User: What is the target?

Reply: It is a DUF3077 domain-containing protein from Pseudomonas, possibly just one domain of it.

User: Here are the starting sequences.

Target: MPHTPKPPDTDPDPPHRPSPIFLIAPDIDNHTLLEYACVSLASANVMASDFARDLKGSQGHTLLGIQQSIMLGEMAVNRVLDNLDPP

Binder, a 93-residue minibinder: MSLKDEIDEIIEELEELFGQLERLMRNSKDPDLVQVARVLYEVAKKAIREIRKIIDDASDSELEIMKGILEDVLDAIIIILTVAEQDEKKSKK

The two are predicted to dock like this:
Amino acid sequence: MPHTPKPPDTDPDPPHRPSPIFLIAPDIDNHTLLEYACVSLASANVMASDFARDLKGSQGHTLLGIQQSIMLGEMAVNRVLDNLDPP
Amino acid sequence: MSLKDEIDEIIEELEELFGQLERLMRNSKDPDLVQVARVLYEVAKKAIREIRKIIDDASDSELEIMKGILEDVLDAIIIILTVAEQDEKKSKK
Repeated sequence: MPHTPKPPDTDPDPPHRPSPIFLIAPDIDNHTLLEYACVSLASANVMASDFARDLKGSQGHTLLGIQQSIMLGEMAVNRVLDNLDPP
Repeated sequence: MSLKDEIDEIIEELEELFGQLERLMRNSKDPDLVQVARVLYEVAKKAIREIRKIIDDASDSELEIMKGILEDVLDAIIIILTVAEQDEKKSKK
């Protein structure tokens, strides 16, 4: 019998389950951490792009603007990655 | 429990990290990390500002997408702060 869960399961760690908890482990190097940051920003980019396509008017413009800013963040992280471990 | 409440909690977490991002930008000796922190800080501020404009009129499916975007931005910021902290610990300990 499901009871009404209070605010989403009383989970005390709001990094939101899908967060990369193992990336916080003490022996994770910066290159690996930054690669995951790129993955997170790429995911946000896709969600913003998909959402903007379904909207009209100013709401779509709002998400496209956020998407552009997310892309700038992804590019900035990639630049740090390139400097840490150049091919 | 409402999606709007969940989004508000994520916004609070993001805003709590703004002080740490500002300290990173001031203290870090890695200019590329400073640039990432600066861009992510602006991304979070823009996302919060724009989401607050539309959140009251958004459908549940739109709210789920907003929540996911904010969670991914939050995760990236936490990672950048972790990277900066690990760099500092290596030079001190």

Where do they meet?

Reply: The binder's second and third helices lie against a largely helical target surface, including Leu33, Leu41, Met47, Phe51, Ile66 and Val80. All structures and effects here come from computation, not experiment.

User: Call the best binder so far the template, and make each replacement in it. How does Glu13→Lys + Glu50→Met change binding?

Reply: It boosts predicted binding, and this mutant becomes the template. Glu50, in the second helix, lay against target Thr62 and Ile66; Met50 meets Gln59, Leu63 and Ile66. An uncharged, flexible side chain plausibly suits that greasy patch better. Lys13, in the first helix, only grazes target Arg17, though neither replacement is tested alone.

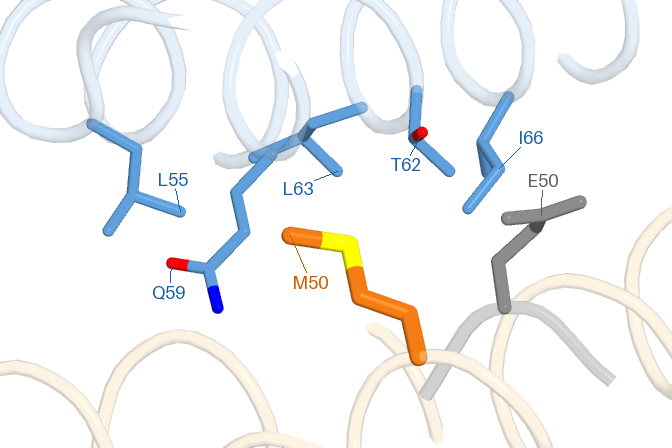
Glu50→Met beside target Gln59, Thr62, Leu63 and Ile66, with the old side chain gray, the new one orange and target residues blue. In every panel, a dashed line is a polar contact in that particular model; the text counts only contacts that most of the models share.

User: Rate Asp32→Glu + Lys46→Arg as a modification.

Reply: Neutral, by prediction, so the template stays. In the second helix, Glu32 keeps Asp32's contact with target Arg79 but loses Val80 and the hydrogen bond to Asn83. Arg46, like lysine, rests on target Ile66 and hydrogen-bonds to Ser69. Both preserve charge, which may limit the effect.

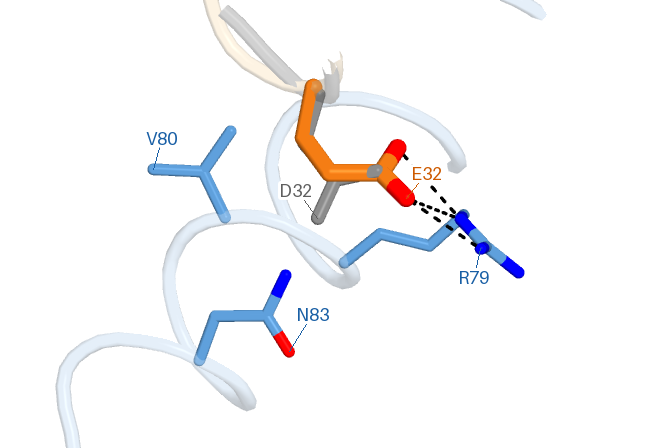
Asp32→Glu with target Arg79, Val80 and Asn83.

User: If you tried Val39→Met + Ile79→Leu, what would you anticipate?

Reply: Essentially no change in modelled binding, and neither is kept. Met39 covers target Leu72 and Gly73, as valine did. In the third helix, Leu79 retains target Leu33, Tyr36 and Ala37 while trading Phe22 for Ile21. These hydrophobic side chains seem to do equivalent jobs.

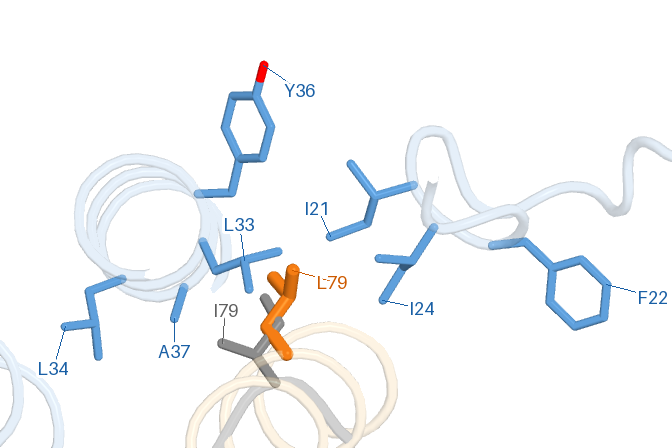
Ile79→Leu among target Ile21, Phe22, Leu33, Tyr36 and Ala37.

User: Would Asp72→Asn strengthen the grip?

Reply: No, predicted binding stays roughly where it was, as does the template. Asp72, in the third helix, hydrogen-bonds to target Ser43 and the backbone of Ala44. Asparagine loses those bonds but still sits against Ser40 and Ala44, suggesting that the bonds and charge add little overall.

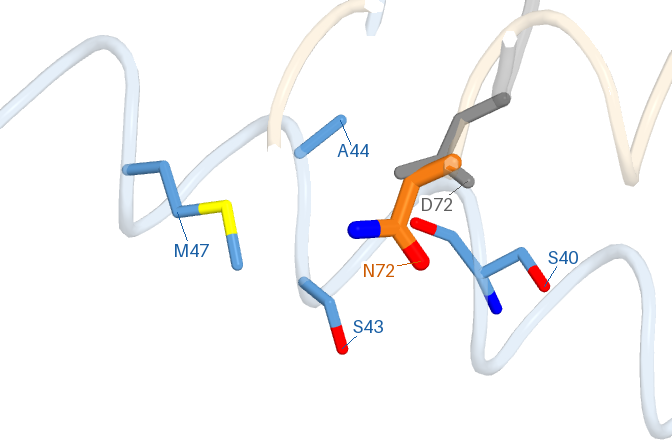
Asp72→Asn near target Ser40, Ser43 and Ala44.

User: Briefly, what does Val36→Trp + Met50→Ser do?

Reply: It severely erodes predicted binding and is discarded. The mutant has no reliable placement, so its contacts are unknown. Val36 fitted against target Ala76 and Val77, where tryptophan may be too bulky, while serine is probably too short to replace Met50 at Leu63 and Ile66. Either could be responsible.

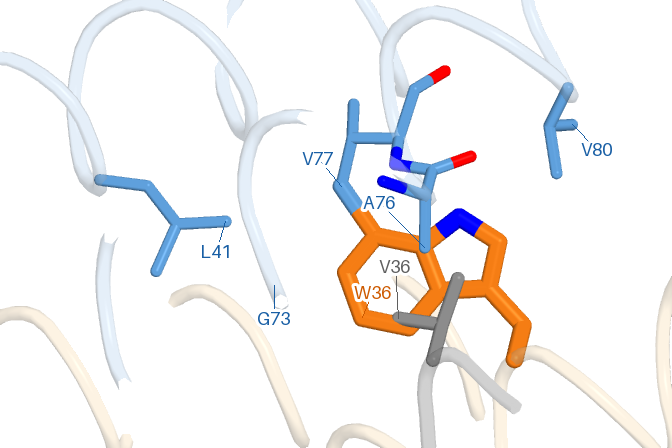
Val36→Trp with target Gly73, Ala76, Val77 and Val80.

User: How would you rate Leu40→Ile?

Reply: Most likely neutral in the model, and not adopted. Leu40, in the second helix, leans on target Leu41, which isoleucine only brushes. Keeping the same size and hydrophobicity appears sufficient.

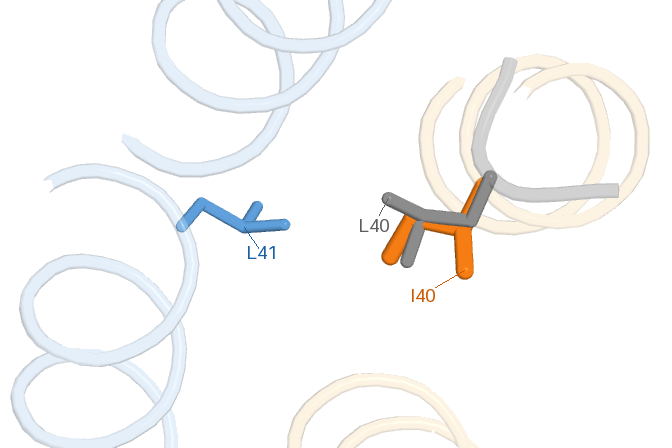
Leu40→Ile beside target Leu41.

User: What would you expect from Asp75→Tyr + Ala76→Leu?

Reply: A steep decline in computed binding, so the template stands. No trustworthy bound arrangement emerges. In the third helix, Asp75 lightly touched target Pro20, Phe22 and Ser40, and Ala76 nestled against Leu41. Enlarging both neighbours may hold the helix off the target, but their effects cannot be separated.

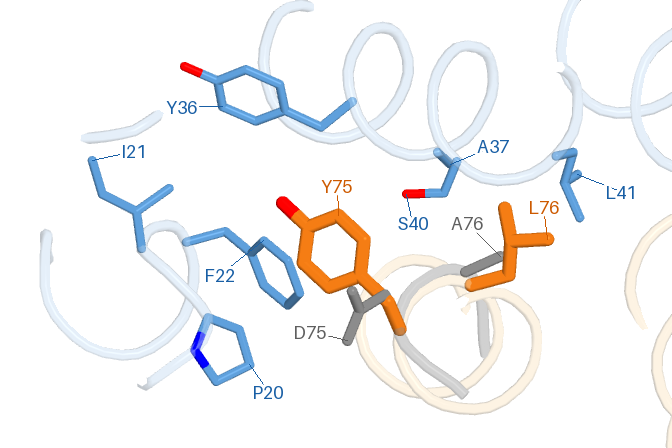
Asp75→Tyr + Ala76→Leu overlaid on the template's pose, with target Pro20, Phe22, Ser40 and Leu41.

User: Would Leu33→Pro + Leu40→His tighten the hold?

Reply: No, it greatly weakens the predicted grip, leaves the docking uncertain and is dropped. The binder's Leu33 touched target Val80, and its Leu40 touched Leu41. Proline could disrupt the second helix, and histidine brings polarity to a hydrophobic contact; either might explain the loss.

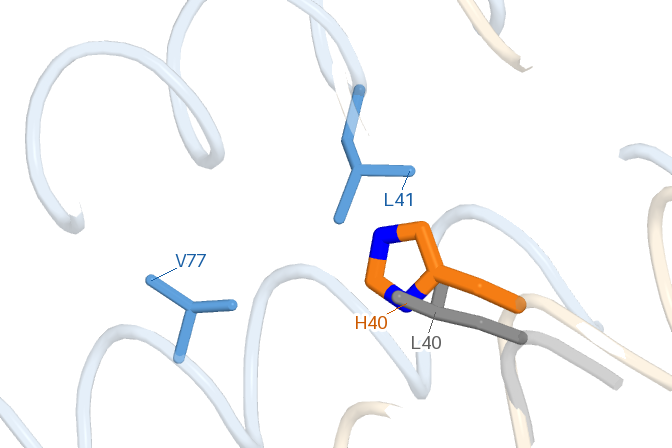
Leu40→His with target Leu41 and Val77.

User: How does Lys46→Tyr + Asp72→His affect binding?

Reply: It sharply erodes modelled binding, and the template remains. Tyr46 lies on target Gly65 and Ile66 without lysine's hydrogen bond to Ser69, and binder Met50 loses target Gln59. His72 touches target Ser40, Ser43 and Ala44 without aspartate's hydrogen bonds. Since Asn72 gave those up harmlessly, suspicion leans toward Tyr46, although histidine may contribute.

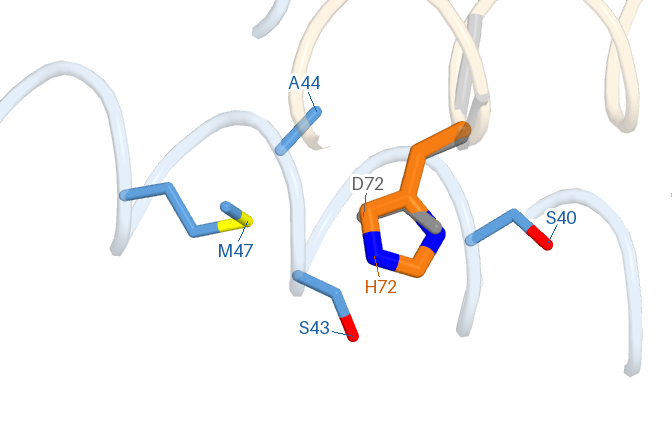
Asp72→His against target Ser40, Ser43 and Ala44.

User: Rate Leu40→Ala + Glu62→Lys.

Reply: Harmful, according to the prediction, so it is set aside. Ala40 has no lasting contact with target Leu41, whereas Lys62, in the third helix, touches target Phe51 just as glutamate did. Lost hydrophobic contact is the likelier cause, though the charge reversal is not tested separately.

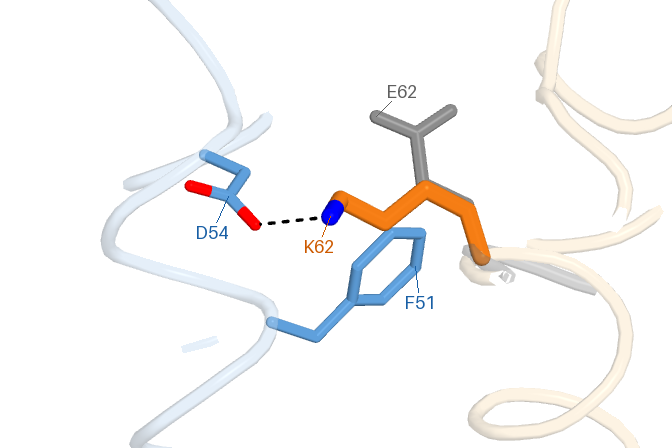
Glu62→Lys near target Phe51 and Asp54, with the earlier binder overlaid on the new pose.

User: What outcome do you anticipate for Ile69→Val?

Reply: A decline in predicted binding, so isoleucine stays. Both side chains reach from the third helix to target Met47 and Ala48, so the contact partners do not explain it. Valine is one carbon smaller and may fill the space less snugly.

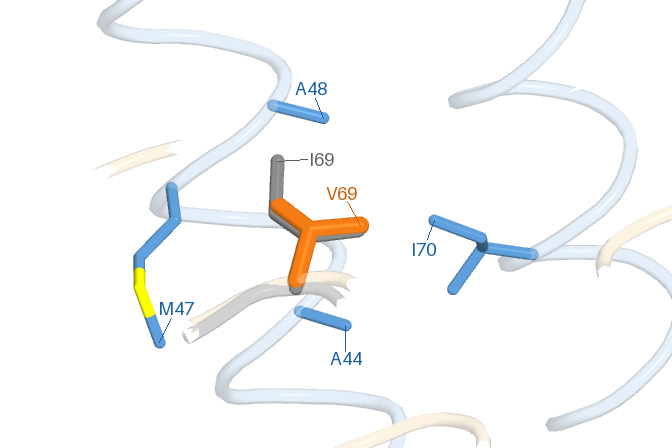
Ile69→Val with target Ala44, Met47, Ala48 and Ile70.

User: Would Asp72→Phe strengthen binding?

Reply: No, computed binding hardly moves, and the template is unchanged. The ring covers target Ser40, Ser43, Ala44 and Met47, perhaps making up for the lost hydrogen bonds. Bulk alone therefore seems an unlikely explanation for the result with His72.

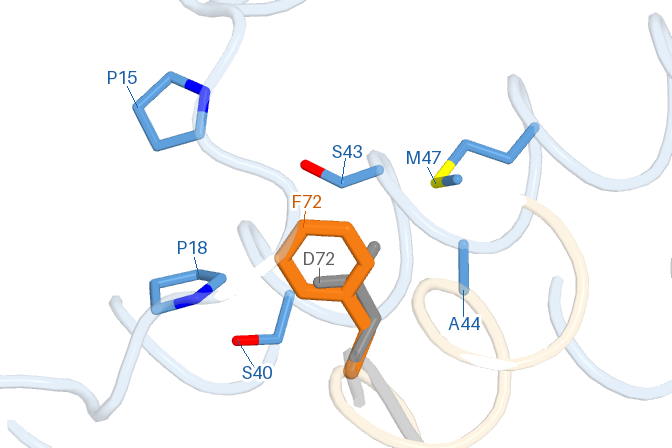
Asp72→Phe beside target Ser40, Ser43, Ala44 and Met47.

User: How does Ala58→Phe change binding?

Reply: It boosts predicted binding, and this mutant is the new template. Ala58, in the loop between the second and third helices, made no steady contact. Phenylalanine reaches target Phe51 and Leu55, probably burying more hydrophobic surface. That apparently outweighs binder Ile54 losing target Phe51 and binder Ile65 losing target Met47.

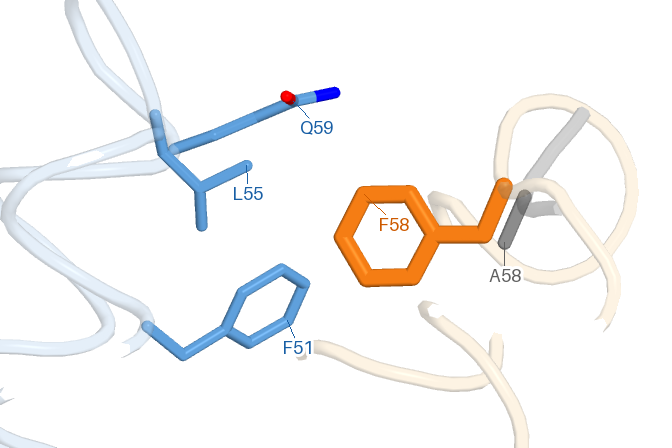
Ala58→Phe with target Phe51, Leu55 and Gln59.

User: How do you rate Ser2→Thr + Lys46→Ile?

Reply: Most likely harmful to modelled binding, and not carried forward. Position 2, near the chain's start, has no stable target contact either way. Ile46 keeps target Ile66 but cannot hydrogen-bond to Ser69, and binder Met50 slips off Ile66. Together with the arginine and tyrosine mutants, this suggests position 46 prefers a long, flexible, positive side chain.

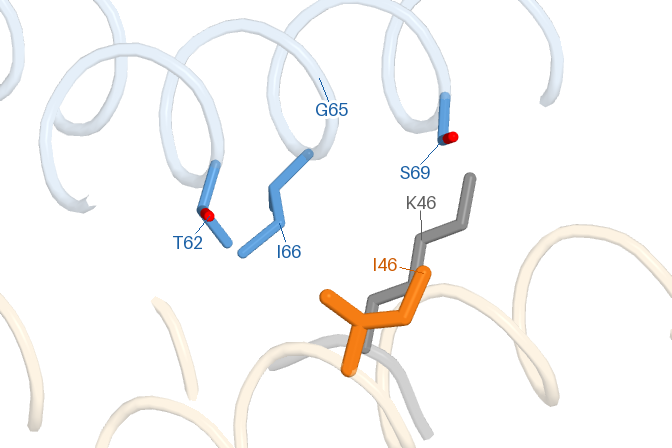
Lys46→Ile near target Thr62, Gly65, Ile66 and Ser69.

User: If you tried Glu62→Arg + Ile78→Phe, what would follow?

Reply: Essentially no predicted change, so the template holds. Arg62 keeps target Phe51 and adds a salt bridge and backbone hydrogen bond with Asp54. In the third helix, Ile78's contact with target Phe22 gives way to Phe78 skimming Ile21. Gain and loss may cancel, or both may be minor.

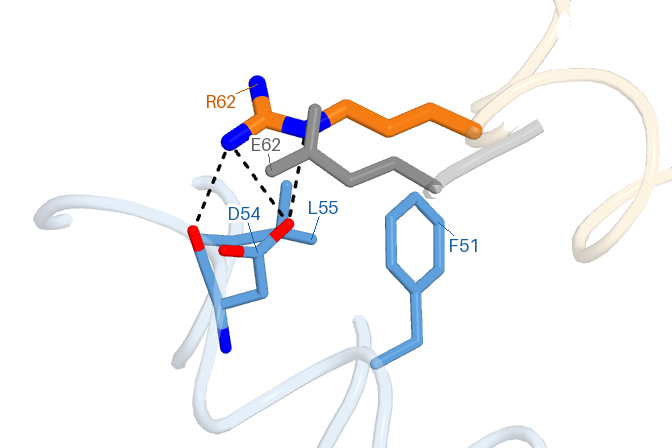
Glu62→Arg with target Phe51, Asp54 and Leu55.

User: With Phe58 present, would Asp72→Asn strengthen the grip?

Reply: No, modelled binding again stays about level, and aspartate is retained. Asparagine keeps target Ser40 and Ala44 without the hydrogen bonds, reinforcing the idea that they are dispensable.

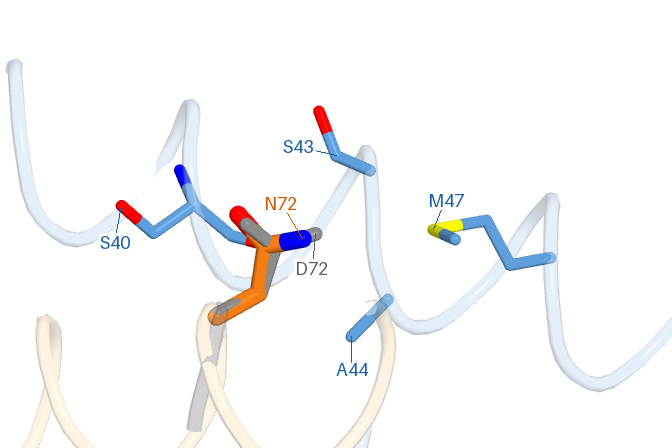
Asp72→Asn alongside target Ser40, Ser43, Ala44 and Met47.

User: Briefly, what does Asp87→Tyr do?

Reply: It leaves predicted binding as is and is not kept. Late in the third helix, aspartate's hydrogen bond to target Asn30 gives way to tyrosine resting on Leu84, while binder Thr82 loses target Leu33. It looks like an even trade at the interface's edge.

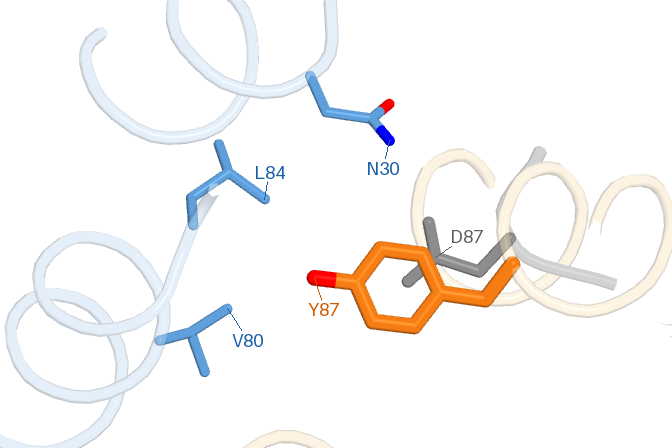
Asp87→Tyr with target Asn30, Val80 and Leu84.

User: Rate Val39→Ile.

Reply: Neutral, the prediction suggests, so valine stays. Isoleucine meets the same target residues, Leu72 and Gly73, and its extra carbon finds no new partner.

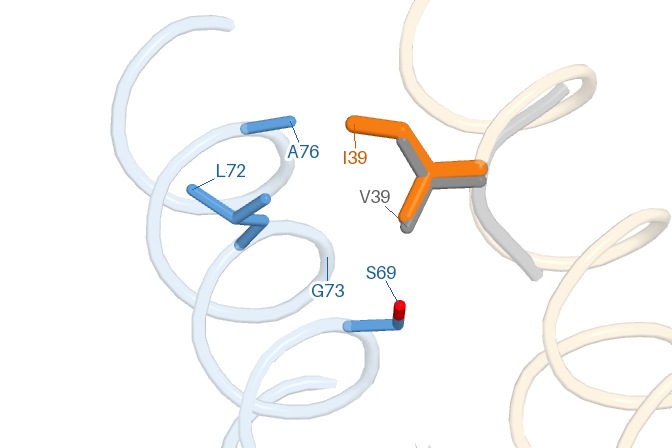
Val39→Ile beside target Leu72 and Gly73.

User: Which design is best overall?

Reply: The template carrying Glu13→Lys + Glu50→Met + Ala58→Phe. Its predicted binding is far better than the starting design's, and its interface is modelled with confidence.

Sequence: MSLKDEIDEIIEKLEELFGQLERLMRNSKDPDLVQVARVLYEVAKKAIRMIRKIIDDFSDSELEIMKGILEDVLDAIIIILTVAEQDEKKSKK

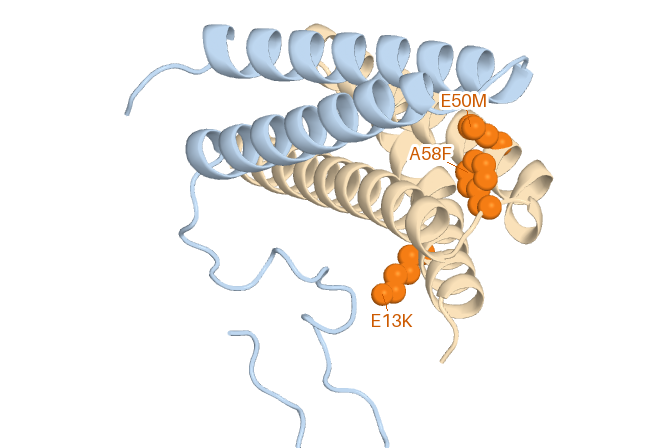
The final complex, with the target pale blue, the binder pale orange and the side chains that differ from the start as orange spheres.

User: What does this target want from a binder?

Reply: The predictions favor well-fitted hydrophobic side chains along two helices and their connecting loop: an aromatic at binder position 58 for target Phe51 and Leu55, probably methionine at 50 for Leu63 and Ile66, isoleucine at 69 for Met47 and Ala48, and leucine or isoleucine at 40 for Leu41. Binder positions 39 and 79 accept similar hydrophobic alternatives. At 46, lysine or arginine appears preferred, reaching target Ser69, whereas 72 and 87 tolerate losing their hydrogen bonds.

The predictions argue against shrinking Ile69. More tentatively, since these come from paired replacements, they disfavor shrinking Leu40 or Met50, adding bulk at Val36 or at Asp75 and Ala76, putting histidine at 40 or tyrosine or isoleucine at 46, and placing proline within the binder's second helix.